The binder covered a patch of large ribosomal subunit protein bL9 from Candidatus Moranbacteria where short strands, loops and helices meet, mixing exposed hydrophobic side chains with charged ones. It was an antibody Fv, and its heavy chain (HC) and light chain (LC) are numbered sequentially here.

Target sequence: MKVILLEDVAKLGKAGEVKEVRNGYGFNFLLPAGLAEFATPAGIKQSERVIAKRQKELETVATDAKTKAVALAGKTVTVKMKAENGKLFGSVGREEIAAAMSAMGIEADAESITIDKPFKELGTFPVEAKLGHGVKAAFQVTIEAA

Starting binder: VH: EVQLQESGPSLVKPSQTLSLTCSVTGDYISRGNVSWIRKFPGNKLEYMGYIYLFGSLGYHPSLKSRISITRDTSKNQHYLQLSSVTTEDTATYYCANKTFEYWGEGTLVTVSA VL: DIVLTQSPATLSVTPGDSVSLSCRASQSVGSLLHWYQQKSHESPRLLIKYASTRLSGIPSRFSGSGSGTDFTLSINSVETEDFGMYFCQQIGIFPSTFGGGTKLEIK

The two are predicted to dock like this:
């Protein structure tokens, strides 16, 4: 029987692809599990449009991620915090870094910022942002006394 | 990753039509495939129906005369309509993806005069 | 419709106990059965798909077994975070149906 996949199925194919499968596998697993639909002529035509649109959307998102990476790469983001003897009264985490980036006009999502633990000292530290689609940007955070 | 969120009125009068929206984010393919489930007072779950990306549409037989599931792919939204509601339709309504790995937060709809 | 009968309705245990929750289908559903946890004011959380496949991020103390009409969710060494409602769902025969649930509560 022919089916159109609704998701990526290991060892079978990608979402949107038309596949020939054994009747038992289709009727007893793929269809009931919601992993596939019957491949009607109308469904096949729609699947071609869906694949094309998915490809275009992936290309746009990948391009946007690369653009953000270029804009962020090598930048220094300054965070000012109250400190004494080189130690912060609080800590600098992802939210504080994202806020400082936004204040500098750099679009930032705290969830995309990778740090092991909040910073508790003055200084300049390397930080990485995960922008999606395997795109990452390395930048620096300088924490200064307020 | 897929995120779903239900929206709509929290109060509906008997005999009116309940209308809910599910907003879906994530992968383009995943955004096209939604199921609707409701949870009654007393923890009873009922699968209401689905719409899948390539045209498959299914309704629970007990709801078939009153239910409509539609979508607008340009807005990444799915719509549930349930006509001629009674107090027995009071429930928390969920949308979920087709593998049930991702669920919305749910929205409580009370049917009361 | 396929009726799923969950037993017991309530299971009172002390943290550290091991438990088994039963789900029995009125007809064979093969392996097309899911297990959920639902805590108060939360959405259902899928624990086990296809009778025995644990989802990523679910603790290894949860396991599922069975096929056909008889299914079991096992929790080895219950933790305080595990208390709540547990549901089974069959997806093999349309319409999909849910069990009545088992409440896991502290003794």
């Amino acid at each position: 029987m022919k089916v159109i996949l609704l998701e990526d199925v290991a060892k079978l194919g990608k979402a949107g692809e038309v596949k020939e499968v054994r009747n038992g596998y289709g009727f007893n697993f793929l269809l009931p599990a919601g992993l596939a639909e019957f491949a009607t002529p109308a469904g096949i035509k729609q699947s071609e449009r869906v694949i094309a649109k998915r490809q275009k959307e992936l290309e746009t998102v990948a391009t946007d991620a690369k653009t953000k990476a270029v804009a962020l790469a090598g930048k220094t983001v300054t965070v000012k915090m109250k400190a004494e003897n080189g130690k912060l009264f609080g800590s600098v985490g992802r939210e504080e870094i994202a806020a400082a980036m936004s204040a500098m006009g750099i679009e930032a999502d705290a969830e995309s910022i990778t740090i092991d633990k909040p910073f508790k000292e003055l200084g300049t530290f390397p930080v990485e942002a995960k922008l999606g689609h395997g795109v990452k940007a390395a930048f620096q955070v300088t924490i200064e006394a307020a | 990753e897929v995120q779903l969120q239900e929206s709509g009125p929290s109060l509906v009068k008997p005999s009116q039509t309940l209308s809910l929206t599910c907003s879906v984010t994530g992968d383009y393919i995943s955004r096209g495939n939604v199921s609707w489930i409701r949870k009654f007072p007393g923890n009873k779950l009922e699968y209401m129906g689905y719409i899948y990306l390539f045209g498959s549409l299914g309704y629970h037989p007990s709801l078939k005369s009153r239910i409509s599931i539609t979508r607008d792919t340009s807005k990444n939204q799915h719509y549930l309509q349930l006509s001629s509601v009674t107090t027995e339709d009071t429930a928390t309504y969920y949308c979920a993806n087709k593998t049930f790995e991702y669920w919305g937060e749910g929205t409580l709809v009370t049917v009361s005069a | 419709d396929i009726v799923l009968t969950q037993s017991p309705a309530t299971l009172s245990v002390t943290p550290g106990d091991s438990v088994s929750l039963s789900c029995r289908a009125s007809q064979s559903v093969g392996s097309l059965l899911h297990w959920y946890q639902q805590k108060s004011h939360e959405s259902p959380r899928l624990l086990i798909k296809y009778a025995s496949t644990r989802l990523s991020g679910i603790p290894s103390r949860f396991s599922g077994s069975g096929s056909g009409t008889d299914f079991t969710l096992s929790i080895n060494s219950v933790e305080t975070e595990d208390f709540g409602m547990y549901f089974c769902q069959q997806i093999g025969i349309f319409p999909s149906t849910f069990g009545g649930g088992t409440k896991l509560e502290i003794k």

At the outset, HC CDR-H2 lay against target I4, L6 and E37 and the helix carrying Q46, S47 and V50. CDR-H1 reached further along that helix, CDR-H3 met target L6, E7 and G34, and the LC covered target F29, P32 and A33. All structures and effects below come from computational prediction, and none was confirmed by experiment. Each step was compared with the baseline, the leading design at that point.

Step 1 made HC K98S + HC T99L in CDR-H3, and the predicted effect was positive. The lysine had rested against target L6, E7 and G34, forming a salt bridge with E7, whereas serine only grazed the surface. Leucine turned the threonine's faint touch into packing against target E7 and L35. HC N33 also reached target L6, and HC L53 gained a backbone hydrogen bond to target Q46. Better packing may have outweighed the lost charge pair. Both changes entered the baseline.

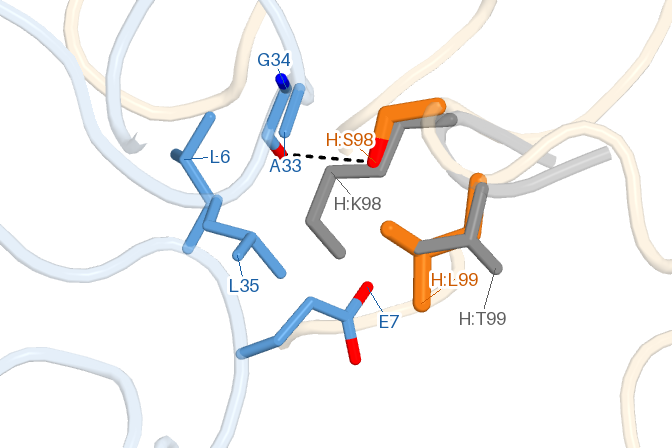
HC K98S + HC T99L beside target L6, E7, G34 and L35, with old side chains gray, new ones orange and target residues blue. The close-ups each come from a single predicted structure, whose polar contacts are dashed; only those that persist from model to model count as bonds in the text.

In step 2, HC G55S + LC L32R was predicted to weaken binding sharply, and the pair was discarded. The CDR-H2 glycine had made a backbone hydrogen bond to target E37, and the CDR-L1 leucine had covered target F29 and P32. The variant could not be placed reliably, so its contacts are unknown. A charged arginine may be a poor match for those nonpolar rings.

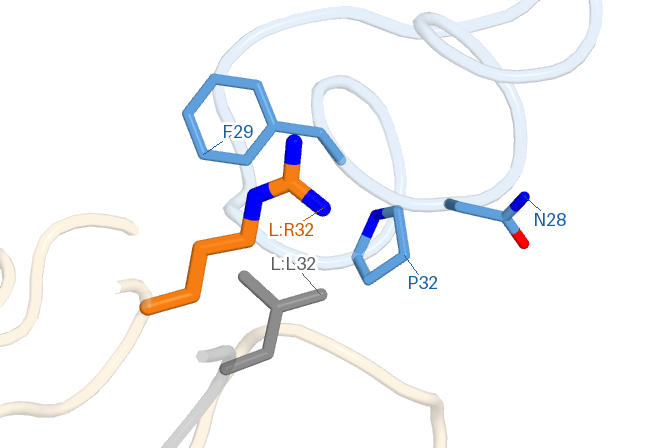
LC L32R near target N28, F29 and P32.

With HC F54S + HC S56H in step 3, the modelled interface deteriorated, leaving the baseline unchanged. HC F54 had spanned target I4, L6, G16, E37, Q46, S47 and V50, while HC S56 hydrogen bonded to target E37. No dependable binding geometry emerged. Serine probably could not fill the phenylalanine's space, and histidine may have disturbed the bonding to the glutamate.

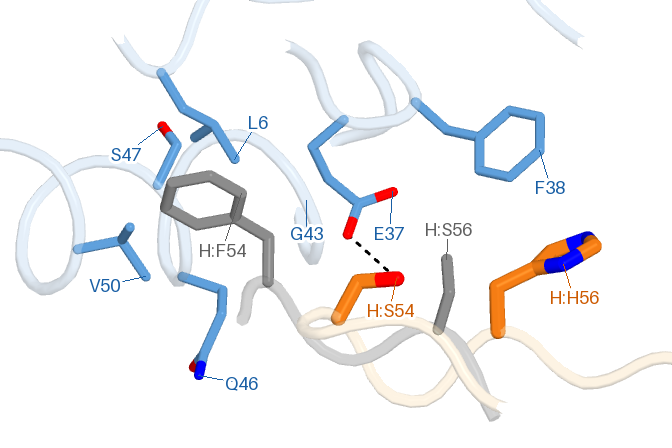
HC F54S + HC S56H with target L6, E37, Q46, S47 and V50.

Step 4 tried HC D27N + HC S30Q in CDR-H1, with a negative predicted effect. In the baseline, the aspartate formed a salt bridge with target R54 and the serine brushed target E7. Neutral asparagine cannot keep that charge pairing, and glutamine needs more room than serine. Either could have mattered, but the variant's placement was uncertain. Neither was kept.

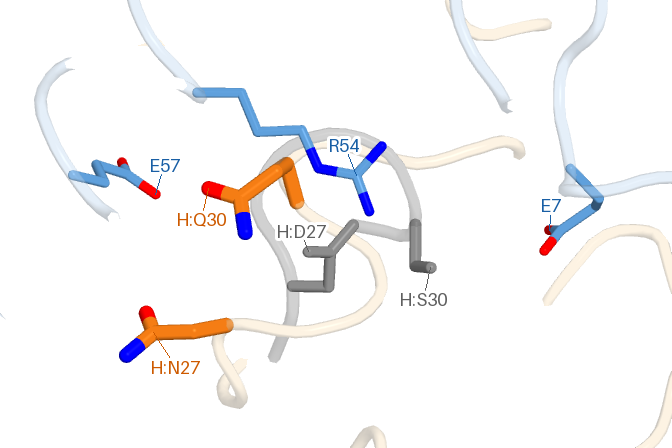
HC D27N + HC S30Q superimposed on the baseline pose, near target E7, R54 and E57.

The modelled interface deteriorated badly in step 5, under HC N33R + LC G92R, and both were dropped. HC N33 had sat against target L6, and LC G92 in CDR-L3 had just reached target P32. There was no trustworthy complex to inspect, but putting long, charged side chains beside these nonpolar residues plausibly caused crowding or buried an unpaired charge.

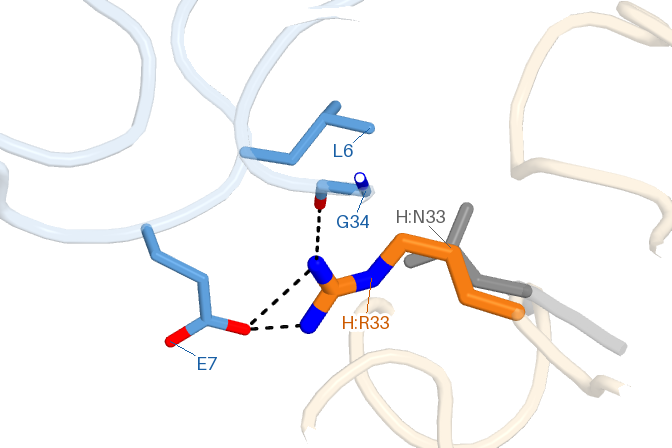
HC N33R near target L6, E7 and G34.

HC Y28A, made alone in step 6, was predicted to strengthen binding and joined the baseline. The CDR-H1 tyrosine had leaned on target V50, K53 and E57; alanine met target R54 instead. HC D27 gained packing with target R54, and HC I29 with target L6. Against that, HC F54 lost target G16 and V50, LC L32 lost target P32, and HC R31 came near the like charge of target K53. This mixed exchange does not fully explain the gain, though removing the ring may have let the loop settle more comfortably.

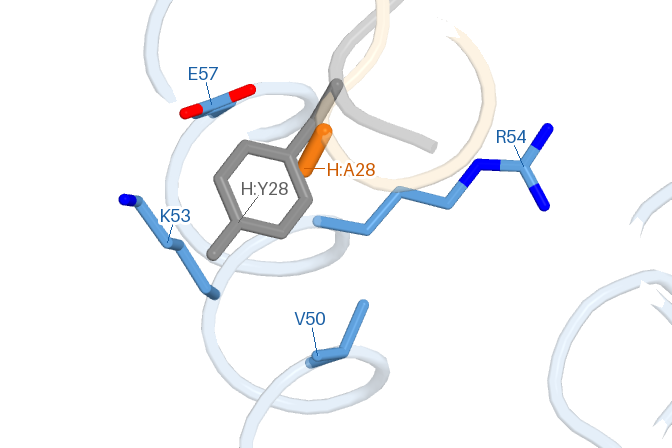
HC Y28A beside target V50, K53, R54 and E57.

Step 7 changed one CDR-H2 residue, HC Y52H, and the predicted effect was strongly negative. Tyrosine had lain against target L6 and G34, and the histidine variant found no convincing position on the target. Histidine is aromatic but smaller and more polar, which suggests that this spot relied on the tyrosine's broad ring face. The tyrosine stayed.

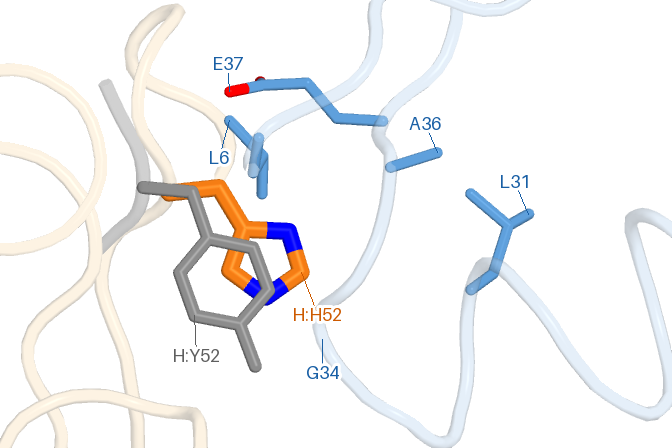
HC Y52H superimposed on the baseline pose, near target L6, G34 and E37.

For step 8, HC S56K + HC S98Y was predicted to weaken binding greatly and was not adopted. HC S56 had held target E37 through backbone and side-chain hydrogen bonds, and HC S98 by now bonded to the backbone of target G34. Lysine can pair with glutamate, but its length may have been unsuitable so close in, and tyrosine may have been too large. An unresolved pose left both explanations open.

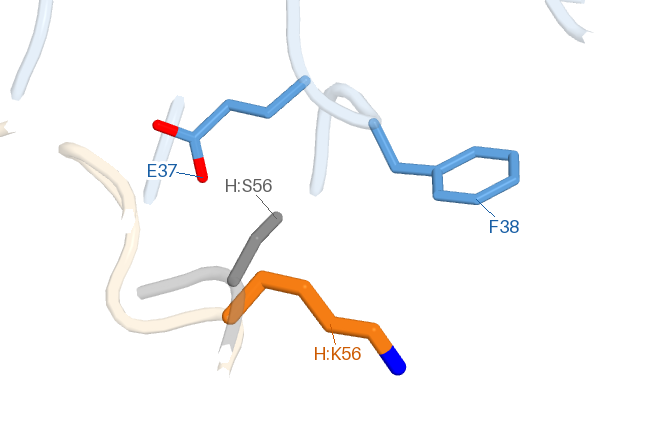
HC S56K superimposed on the baseline pose, beside target E37 and F38.

Step 9 combined HC F54L + HC S98Y, and the modelled interface deteriorated severely, so the baseline stood. The phenylalanine had nestled among target I4, L6, E37, Q46 and S47, and the serine had bonded to target G34. Leucine keeps the hydrophobic character but lacks the flat ring. With no reliable structure, and HC S98Y shared with the previous step, the loss could not be assigned to leucine.

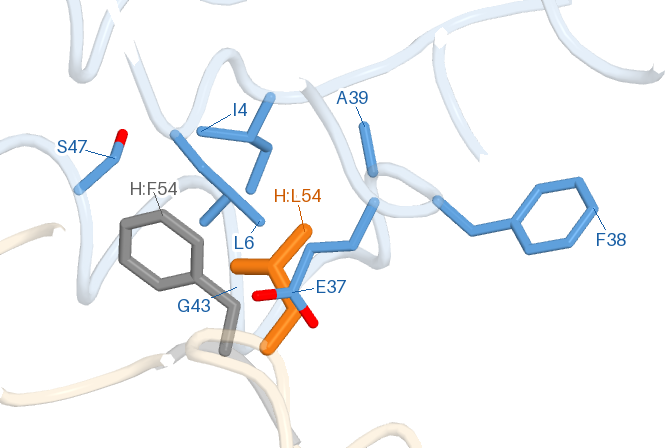
HC F54L superimposed on the baseline pose, among target I4, L6, E37 and S47.

A large negative predicted effect followed HC F54R + HC S98A in step 10, and the pair was set aside. Arginine would bring a charge to the hydrophobic spot by target I4 and L6, while alanine lacks the hydroxyl available for bonding to target G34. Both are plausible costs, although the variant's own contacts could not be established.

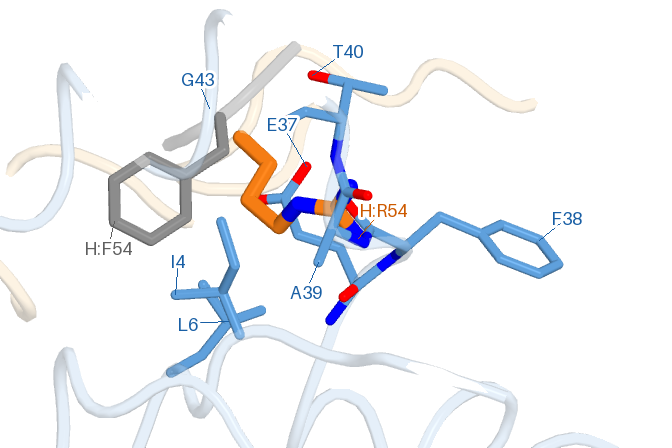
HC F54R superimposed on the baseline pose, near target I4, L6, E37 and F38.

Step 11, HC S30N + HC S56T, was predicted to weaken binding substantially. The serines had hydrogen bonded to target E7 and E37, respectively. Both replacements can still donate such bonds, yet the complex became too uncertain to interpret. The added bulk, including threonine's branch next to the backbone, may have spoiled a close fit. Both serines were retained.

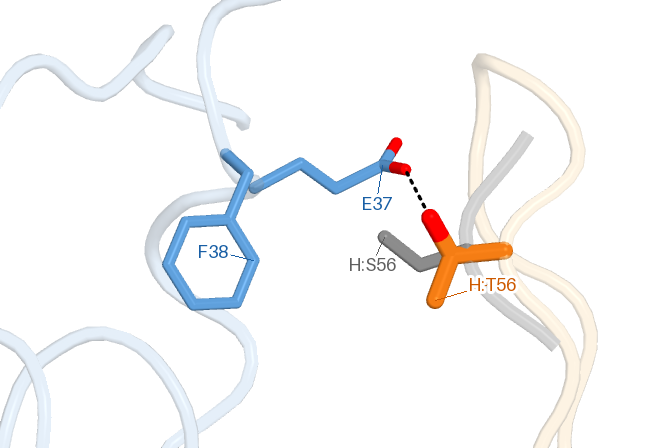
HC S56T beside target E37 and F38.

In step 12, HC S56P + LC Y50W made the modelled interface deteriorate markedly, and neither went forward. Proline has no backbone NH or hydroxyl, so it would be unlikely to reproduce the serine's hold on target E37. In CDR-L2, tryptophan enlarged a ring that had rested on target A33. No credible pose was available to separate their effects.

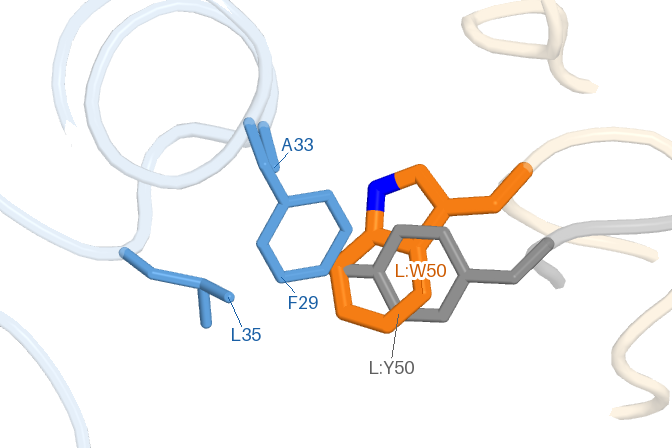
LC Y50W near target F29, A33 and L35.

Step 13 introduced HC S98H + LC R54S, and the modelled interface improved. Where serine had bonded to the backbone of target G34, histidine pressed against target L6 and G34 and hydrogen bonded to target E7. Neither residue at LC position 54 made a persistent contact. LC L32 gained packing with target A33 and LC Y50 bonded to its backbone, while HC Y52 lost target G34 and HC L99 lost target L35. Histidine's mix of ring surface and polar nitrogens is the likelier explanation, though it was not tested alone. Both changes were carried forward.

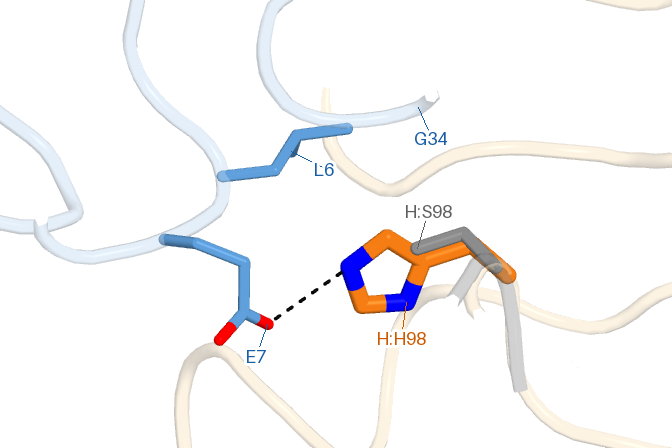
HC S98H with target L6, E7 and G34.

HC I29L + HC G55H, in step 14, had an essentially neutral predicted effect, and the baseline was kept. Leucine preserved the isoleucine's contacts with target A15, V50 and R54 but lost target L6, as did HC N33. Histidine exchanged the glycine's backbone bond to target E37 for packing against target A42 and Q46. Gains and losses may have cancelled, and HC position 55 evidently had room for a side chain.

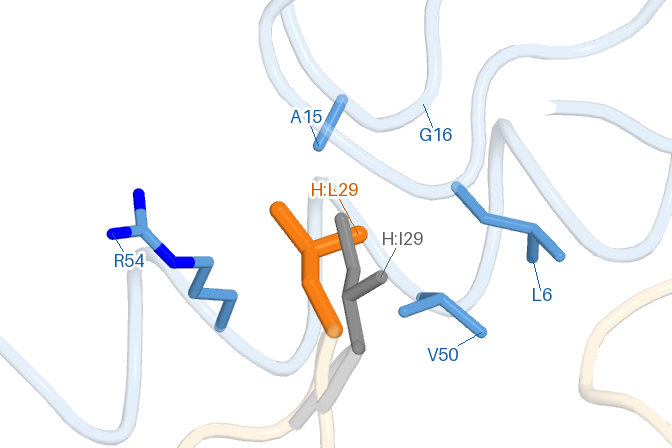
HC I29L near target L6, A15, V50 and R54.

Step 15 paired HC N33G + HC Y52R and was predicted to weaken binding heavily. Both original residues had touched target L6, and neither replacement did. Arginine stayed against target E37 and bonded to the backbone of target L31, while HC L53 shifted from target V50 to L6 and HC S56 lost its packing with target E37. The new bond apparently could not compensate for poorer cover of target L6, in keeping with step 7. The pair was rejected.

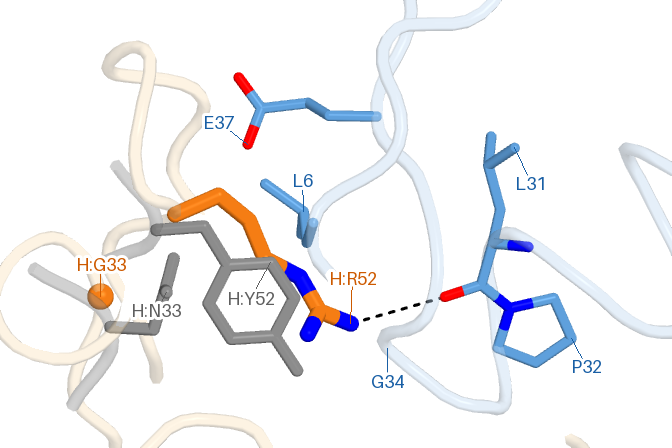
HC N33G + HC Y52R with target L6, L31, G34 and E37.

With HC L53R + LC Y50R in step 16, the predicted effect was positive, and the pair became part of the baseline. HC R53 kept the leucine's backbone bond to target E37 and traded packing against target V50 for a hydrogen bond to target Q46. LC R50 only skimmed target F29 and A33, giving up the tyrosine's packing and bond at A33. HC H98 added a bond to the backbone of target G34, while HC D27 and HC A28 lost target R54, salt bridge included. The new hydrogen bonds may have helped, but with so much lost, the contacts explain the result only partly.

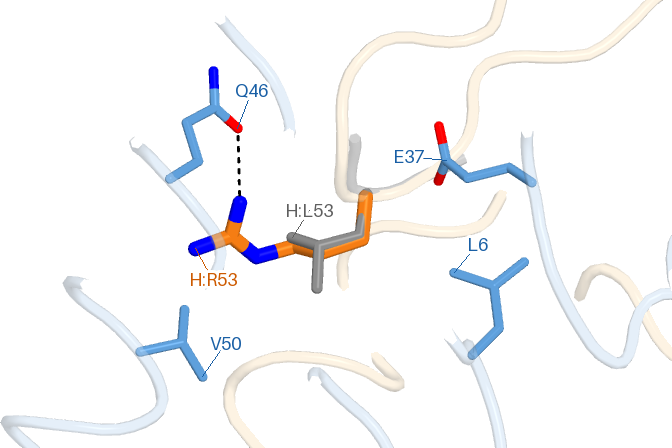
HC L53R near target L6, E37, Q46 and V50.

In step 17, HC I29V + HC F54P caused the modelled interface to deteriorate steeply, and neither was kept. The isoleucine had bridged target L6, A15 and V50, which valine might reach less well. Proline removed the ring that lay among target I4, L6, G16, Q46 and S47, and would constrain the backbone that bonded to target E37. These remain inferences, since the variant had no well-defined placement.

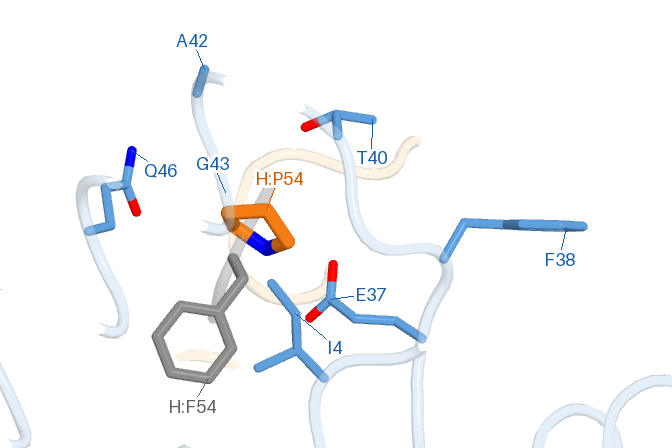
HC F54P superimposed on the baseline pose, near target I4, E37, F38 and Q46.

The best design overall came from step 16 and differed from the start by HC Y28A + HC L53R + HC K98H + HC T99L + LC Y50R + LC R54S. Its interface was modelled with confidence, and it was predicted to bind far more strongly than the starting Fv.

Final binder: VH: EVQLQESGPSLVKPSQTLSLTCSVTGDAISRGNVSWIRKFPGNKLEYMGYIYRFGSLGYHPSLKSRISITRDTSKNQHYLQLSSVTTEDTATYYCANHLFEYWGEGTLVTVSA VL: DIVLTQSPATLSVTPGDSVSLSCRASQSVGSLLHWYQQKSHESPRLLIKRASTSLSGIPSRFSGSGSGTDFTLSINSVETEDFGMYFCQQIGIFPSTFGGGTKLEIK

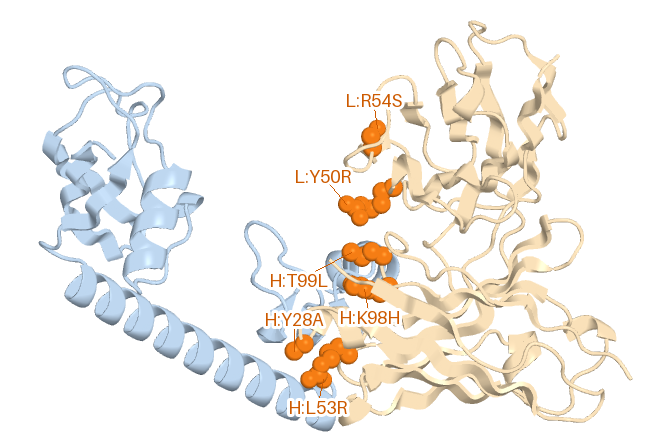
The whole final complex, with the target pale blue, the binder pale orange and side chains that differ from the start as orange spheres.

For this target, the predictions favored hydrophobic cover around target I4 and L6, supplied by aromatic HC Y52 and HC F54 with aliphatic HC I29 alongside. They also favored hydrogen bonds to target E37 from the backbone of HC residues 53 to 56 and the small hydroxyl side chain of HC S56. The preferred design placed histidine at HC 98 and leucine at HC 99 against target E7 and G34, and a long hydrogen-bond donor at HC 53 toward target Q46. It kept nonpolar LC L32 over target P32 and A33, and did better with alanine than tyrosine at HC 28. The salt bridges to target E7 and R54 were dispensable.

The predictions argued against replacing HC Y52, HC F54 or HC S56, and against arginine at HC 33, LC 32 or LC 92. Of those warnings, only the one for HC Y52 rested on an isolated change; the rest came from pairs in which either partner could have been responsible.